# Fitting a minibinder to a tail assembly chaperone

A tryptophan lies among the aliphatic side chains of a largely helical site on our target, a tail assembly chaperone from Streptomyces. A 64-residue minibinder lays its second helix along this surface.

Target sequence: MAEATSIEALQAEAEEKYPGLPLELGGGKTVTLKNILRLSEIAQRNVIVLIDSLKSADPGDKAAEGTDYAADLERQKRIVRDLLLLVADDVAAIKDQVEEWDLGLLLLVMEKWQSVTQLPEASGSPS

Starting binder: SKEEIKEIKRKIKYYSKQVDKYSYLTDNADKPSKEQKRIYKINDLLEYLLLQIQLTILIIKLQQ

This is the structural model for those sequences.
């Protein structure tokens, strides 16, 4: 007889194979930043729209300011904060803290999340 | 210091080259695209975002 595979068993396997990044927020609260493959199709599209906003920055504003890299950085930080909320499994738990995190912490969280959610490349992983 | 400036410039050149690998994401040139690639596009966009932040930080530091 062929053994049946439950959806719950496959979801558990998916959690192991495509892990998110668990974050402990203090006070016993934990949030998980989901793996890209565990995001809904709508969330995946929202991630694309969010990051694409970097390249759709209004040329008029940049033309008026020339090269305002400080404004670019603030926009980039806001995109990172919004991205973290978009991929979190419990927005209410993390929302206020994300606004408090400085750039260094934002970058560390993003780098850790990226390393955990990284897709296996078909080949060419140098070691 | 001169040594710090040289190191920052080296890093800018390195990260700029890495960003160039993803220029197809910003150019909207005729591209393969199709559905099989939404996940890979997200991965490339994430790398692009982080590289842009690193580059922007380095440029700000160089101008100080």

All structures and outcomes here are computed rather than measured, so real binding may differ.

The tryptophan, target W113, meets binder L46. Substitutions are always in the binder, on its second helix unless noted. Each design is compared with the parent sequence, the best one so far.

## 1. L50K, Q52K, I53V

Q: L50 touches target M110 and Q114, Q52 grazes target Q76, and I53 meets target Q76 and L107. What do two lysines and a smaller valine do?

A: Predicted binding is about the same, so the parent sequence stays. The new pose is too uncertain to explain why.

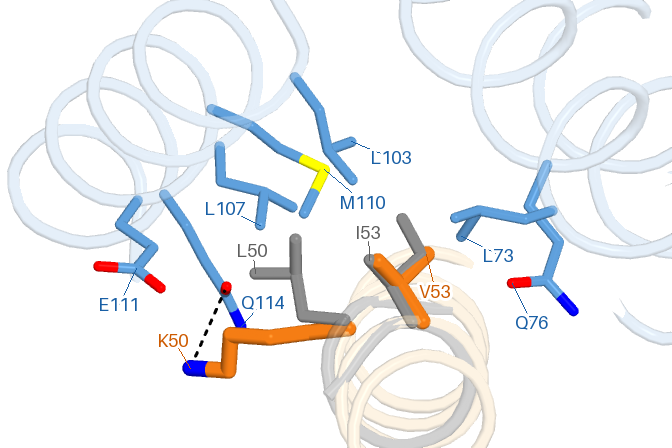
I53V and L50K near target Q76, L107 and M110, with old side chains gray, new ones orange and target residues blue. Here and below, any dashes link polar atoms that lie close in one sampled model; some don't hold up in repeat predictions, and the text doesn't count them.

## 2. L45F, T56M, Q63M

Q: L45 rests against target I48 and I51. T56 and Q63 touch target Y69, and T56 hydrogen-bonds to target Q76. How do phenylalanine and two methionines compare?

A: This is a poorer predicted binder, with no reliable pose. Methionine lacks threonine's hydroxyl, but any of the three changes could be responsible.

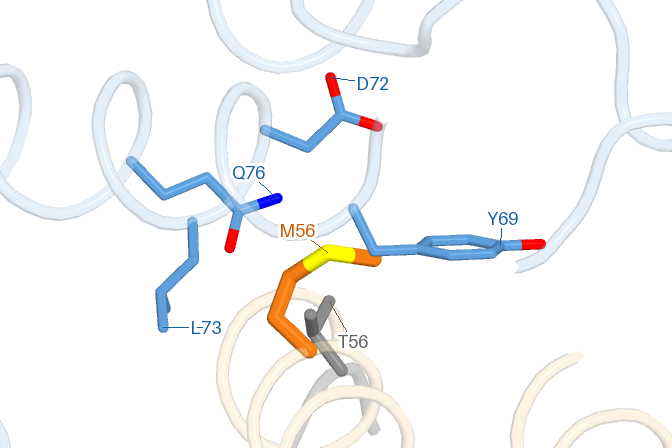
T56M beside target Y69, L73 and Q76.

## 3. R10K, T56L, I57L

Q: R10, on the first helix, has no steady partner. T56 meets target Y69, L73 and Q76, while I57 touches target L103. What happens with lysine and two leucines?

A: The design is predicted to bind worse. Its placement is unclear, though the shapes of the original beta-branched side chains may matter.

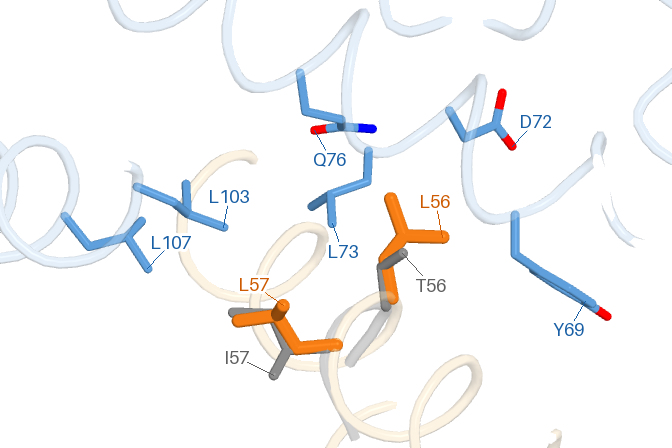
T56L and I57L near target L73, Q76 and L103.

## 4. L46I, T56K, Q63M

Q: L46 contacts target I36, I51 and W113, T56 hydrogen-bonds to target Q76, and Q63 touches target Y69. What if they become isoleucine, lysine and methionine?

A: It is predicted to bind about as well as the parent sequence, which stays. Without a dependable pose, neutral changes cannot be distinguished from opposing ones.

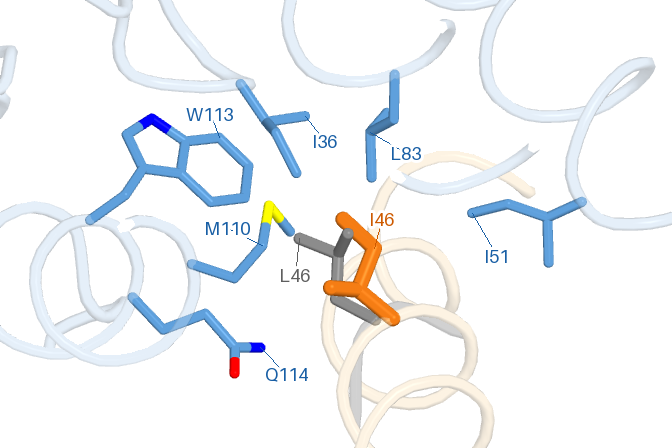
L46I among target I36, I51 and W113.

## 5. L45R, L46R, I60V

Q: Between them, L45 and L46 cover target I36, I48, I51 and W113, while I60 touches target Y69 and L73. How do two arginines and a valine fare?

A: They make a poorer predicted binder. Its contacts are unresolved, but placing two charges against hydrophobic side chains is a plausible cost.

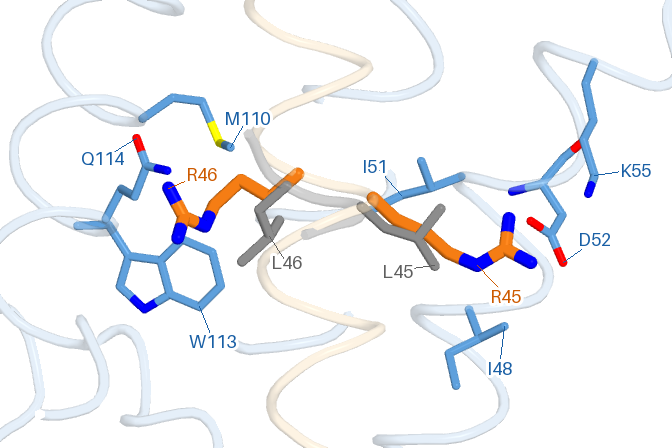
L45R and L46R, laid onto the earlier design's pose, near target I48, I51 and W113.

## 6. L45W, T56V, I60K

Q: L45 lies on target I48 and I51, while T56 and I60 share target Y69 and L73. What follows from tryptophan, valine and lysine?

A: Predicted binding is worse, and no trustworthy pose emerges. The bulky ring, the missing hydroxyl and the new charge are all suspects.

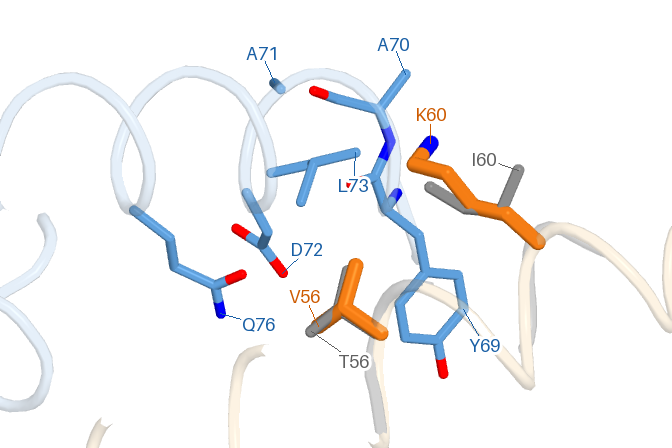
T56V and I60K, laid onto the earlier design's pose, near target Y69, L73 and Q76.

## 7. Y40S, I42Q, L45P

Q: Y40 touches target L119, I42 meets target I36, Q44 and I48, and L45 covers target I48 and I51. What about serine, glutamine and proline?

A: The result is a poorer predicted binder of uncertain placement. Proline may disrupt the helix, and the other two substitutions remove nonpolar surface.

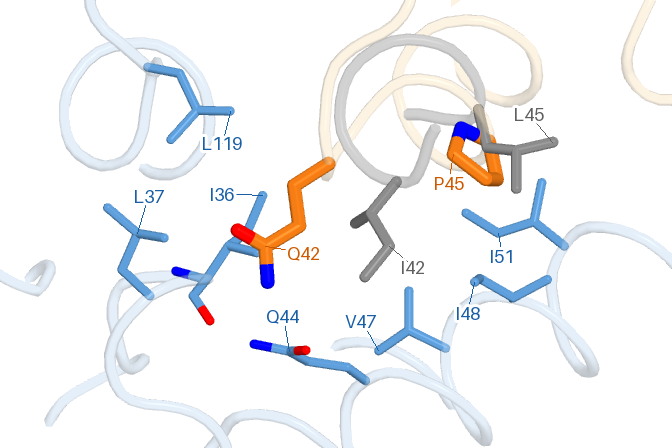
I42Q and L45P, laid onto the earlier design's pose, near target I36, Q44 and I48.

## 8. I39Q, L45F, I53H

Q: I39 contacts target I36, L37 and L119, L45 meets target I48 and I51, and I53 touches target Q76 and L107. How do glutamine, phenylalanine and histidine compare?

A: This design is predicted to bind worse. No pose is reliable, but making two hydrophobic contact positions polar may weaken packing.

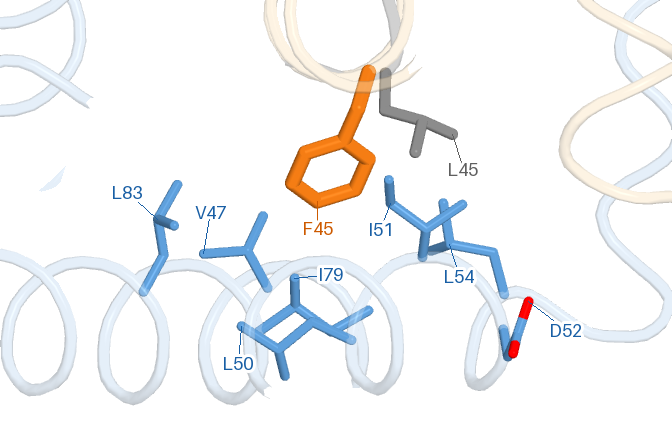
L45F near target V47, I51 and L54.

## 9. L45M, I59F, Q63V

Q: L45 sits against target I48 and I51, and both I59 and Q63 touch target Y69. What changes with methionine, phenylalanine and valine?

A: Predicted binding holds level, and the parent sequence stays. M45 keeps both partners and adds target D52, while F59 and V63 still meet target Y69. L50 loses target Q114. The replacements seem to do much the same jobs as the originals.

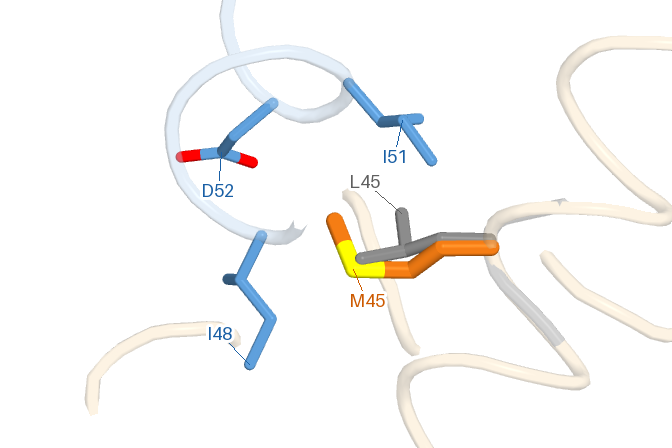
L45M beside target I48, I51 and D52.

## 10. L46I, I53V

Q: L46 reaches target I36, I51 and W113, and I53 meets target Q76 and L107. What comes of moving one branch and trimming one carbon?

A: This is a better predicted binder and becomes the parent sequence. I46 keeps only target W113, and V53 retains both partners. L49 gains target V80, while L50 loses target Q114.

Compact side chains may let the helix settle more comfortably. Each substitution appeared earlier in an unimproved combination, and neither is tested alone, so the credit goes to the pair.

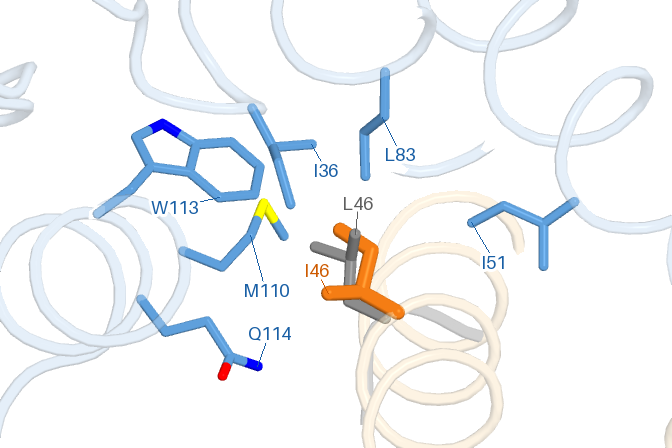
L46I among target I36, I51 and W113.

## 11. I42F, V53S, I60W

Q: I42 touches target I36, Q44 and I48, V53 meets target Q76 and L107, and I60 contacts target Y69 and L73. What do two aromatics and a serine bring?

A: The design is predicted to bind far worse. Its contacts are uncertain, but the rings may crowd the interface, and serine offers little to a leucine partner.

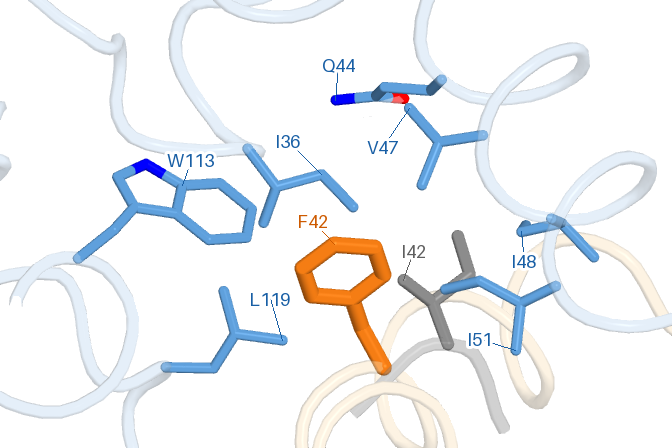
I42F near target I36, Q44 and I48.

## 12. L50E, I57L, Q63R

Q: L50 rests on target M110, I57 on target L73 and L103, and Q63 on target Y69. How do glutamate, leucine and arginine fare?

A: A poorer predicted binder results, without a clear pose. Both designs carrying I57L lose ground, although here either new charge could also contribute.

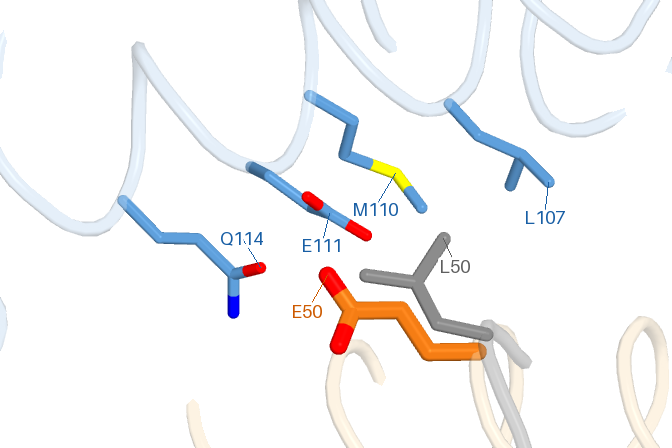
L50E near target M110, E111 and Q114.

## 13. I46Y, V53S, I57F

Q: I46 touches target W113, V53 meets target Q76 and L107, and I57 contacts target L73 and L103. What if they become tyrosine, serine and phenylalanine?

A: This is a far poorer predicted binder that cannot be placed reliably. Like design 11, it combines V53S with two aromatics, so lost packing and crowding are both possible causes.

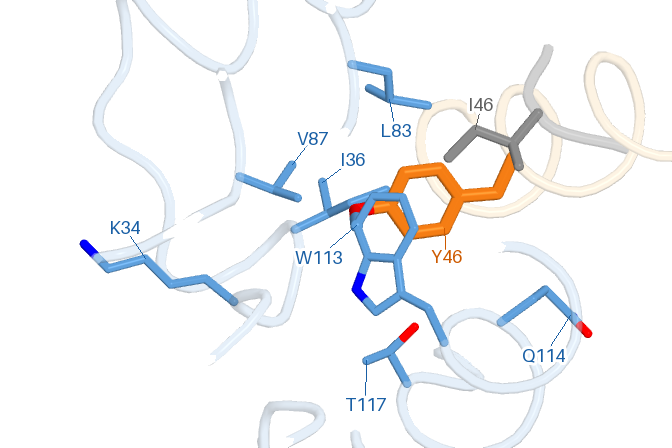
I46Y near target I36, L83 and W113.

## 14. K37P, N43K, E47K

Q: K37 has no steady partner, N43 grazes target I36, and E47 brushes target Q114. What do a proline and two lysines do?

A: The design is predicted to bind far better, and all three substitutions carry forward. K43 lies against target L119, P37 has no steady contact, and K47 still only brushes target Q114. R38 shifts its packing from target E41 to target Q44, and Q52 loses packing against target L54.

These modest changes hardly explain the gain. Proline may stabilize the start of the helix, and added positive charge may suit acidic target residues such as E121.

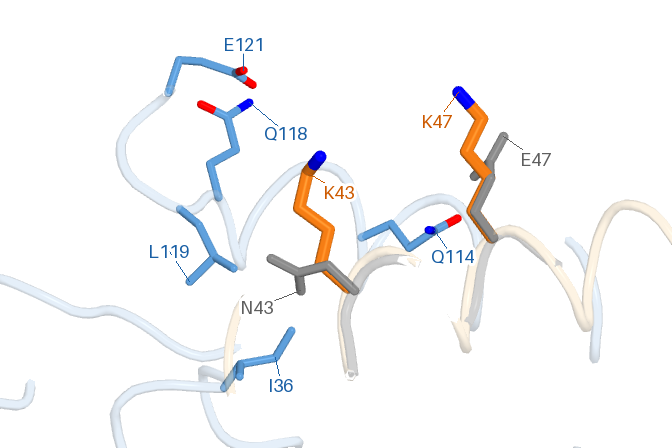
N43K and E47K near target Q114, L119 and E121.

## 15. T26A, L51N, Q52K

Q: T26, on the first helix, touches target D52 and K55. L51 has no steady partner, and Q52 skims target L54 and Q76. How do alanine, asparagine and lysine compare?

A: They give a better predicted binder, the new parent sequence. K52 forms a salt bridge with target D58, while N51 stays unpartnered. A26 only grazes target K55, which gains a hydrogen bond from binder S23 and a salt bridge from binder D27. R38 regains packing against target E41, and L49 loses target L54.

The new charge pairs probably help, though Q52K also appeared in design 1 with no overall gain.

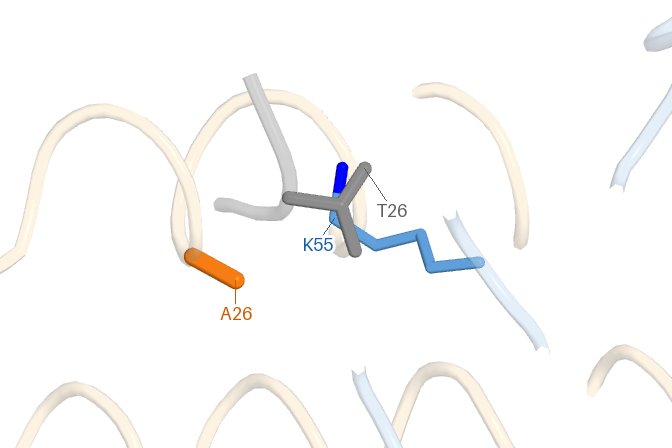
T26A beside target K55, with the old binder laid onto the new pose.

## 16. K2E, L50K, L58N

Q: L50 contacts target M110 and Q114, while L58 and the first helix's K2 lack steady partners. What happens with glutamate at 2, lysine at 50 and asparagine at 58?

A: Predicted binding is far worse, and the pose is unreliable. Design 1 tolerated L50K, so the cause may lie elsewhere, perhaps in L58N destabilizing the binder's fold.

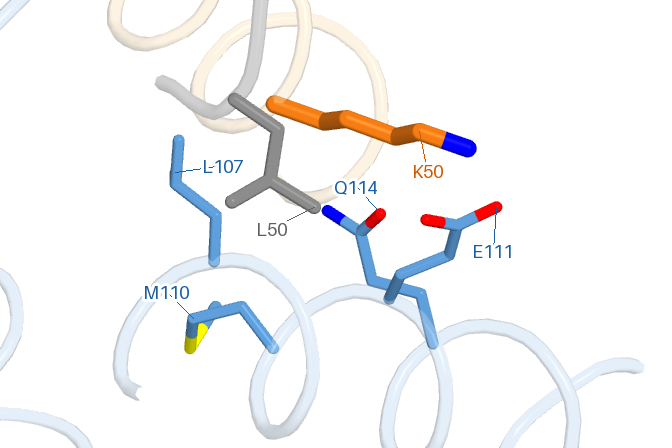
L50K near target M110, E111 and Q114.

## 17. S23A, L50K, Q54L

Q: On the first helix, S23 hydrogen-bonds to target K55. L50 meets target M110 and Q114, and Q54 grazes target L107. What about alanine, lysine and leucine?

A: It is a comparable predicted binder, so the parent sequence stays. A23 touches target K55 without the hydrogen bond, K50 keeps target M110, and L54 still grazes target L107. Lysine's carbon chain may stand in for leucine, suggesting that L50K alone does not explain design 16.

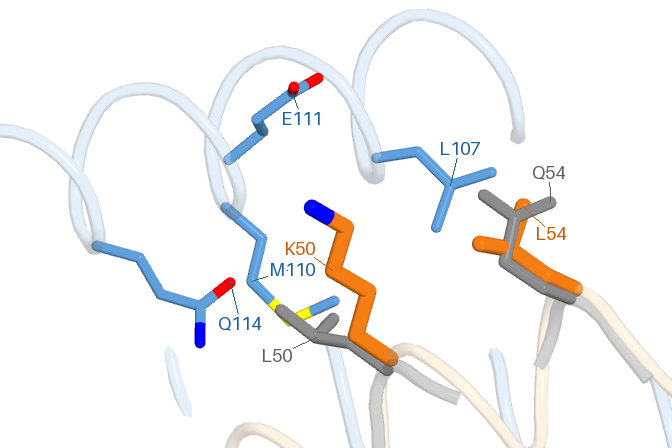
L50K and Q54L near target L107, M110 and Q114.

## 18. L45F, L50V, V53L

Q: L45 touches target I48, I51 and K55, L50 meets target M110 and Q114, and V53 contacts target Q76 and L107. What does resizing all three do?

A: The design is predicted to bind worse. F45 shifts to target I51 and L54, V50 keeps only target M110, and L53 adds a backbone hydrogen bond to target Q76. Other contacts come and go, with L49 losing target I51. The new shapes may seat the helix less well, and every design containing L45F fares worse, though none isolates it.

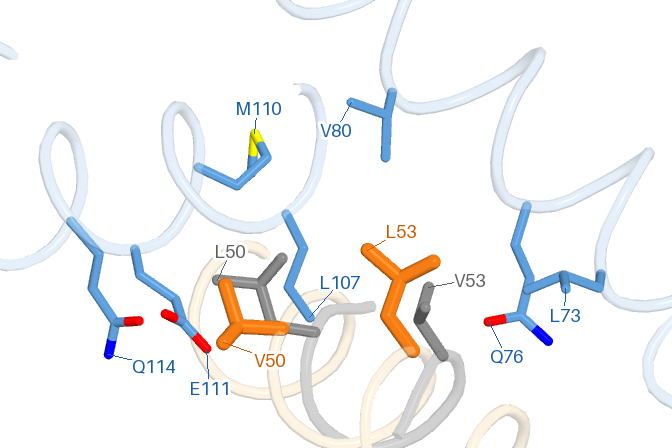
V53L and L50V near target Q76, L107 and M110.

## 19. V19H, R38Y, Q63L

Q: V19, on the first helix, has no steady partner. R38 forms a salt bridge with target E41 and a hydrogen bond with target Q44, close to positively charged target R45. Q63 touches target Y69. How do histidine, tyrosine and leucine fare?

A: This is a poorer predicted binder. Y38 lies against target Q44, R45 and I48, H19 hydrogen-bonds to target D58, and L63 keeps target Y69. Losing arginine's polar bonds probably outweighs the new hydrogen bond and any relief from repulsion.

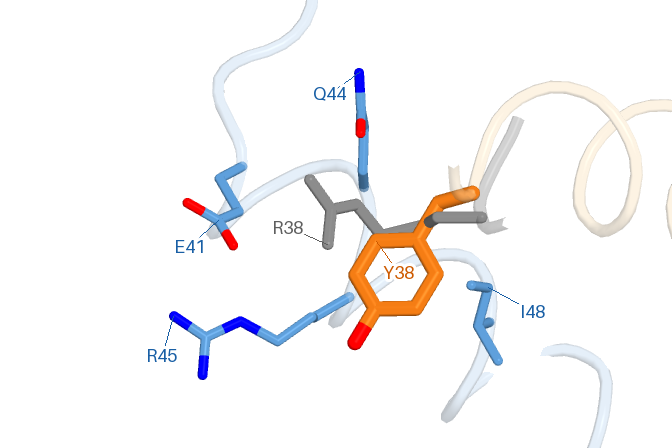
R38Y among target E41, Q44, R45 and I48.

## What this target wants

Design 15 is the best overall and is predicted to bind far better than the start. It carries T26A, K37P, N43K, L46I, E47K, L51N, Q52K and I53V, and its interface is modelled with confidence.

Final binder: SKEEIKEIKRKIKYYSKQVDKYSYLADNADKPSKEQPRIYKIKDLIKYLLNKVQLTILIIKLQQ

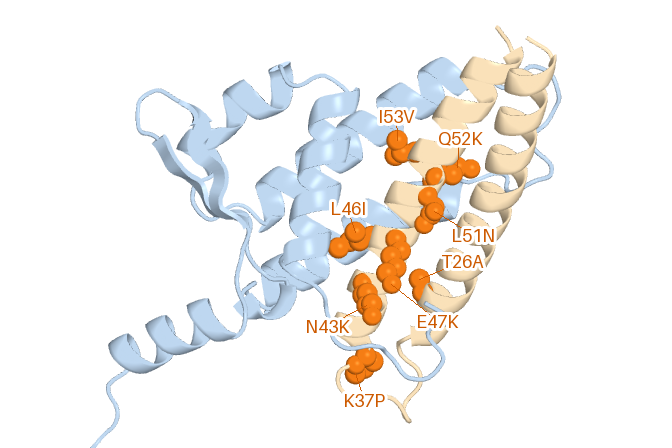
The final complex, with the target pale blue, the binder pale orange and side chains that differ from the start as orange spheres.

The predictions favor an aliphatic stripe along the binder's second helix: I39, I42, L45, I46, L49, L50, V53, I57 and I60. Isoleucine against target W113 works well together with valine against target L107. Positions 45 and 50 can accept methionine and lysine, respectively, in some combinations.

Around that stripe, they favor matched polar partners: binder R38 with target E41 and Q44, binder K52 with target D58, binder S23 and D27 with target K55, and binder T56 with target Q76. Proline at 37 with lysines at 43 and 47 brings the largest predicted gain.

They disfavor combinations that put aromatic rings into the stripe, arginines at 45 and 46, proline at 45 or polar residues at 53. Because substitutions always come in groups, each preference for a single position remains an inference.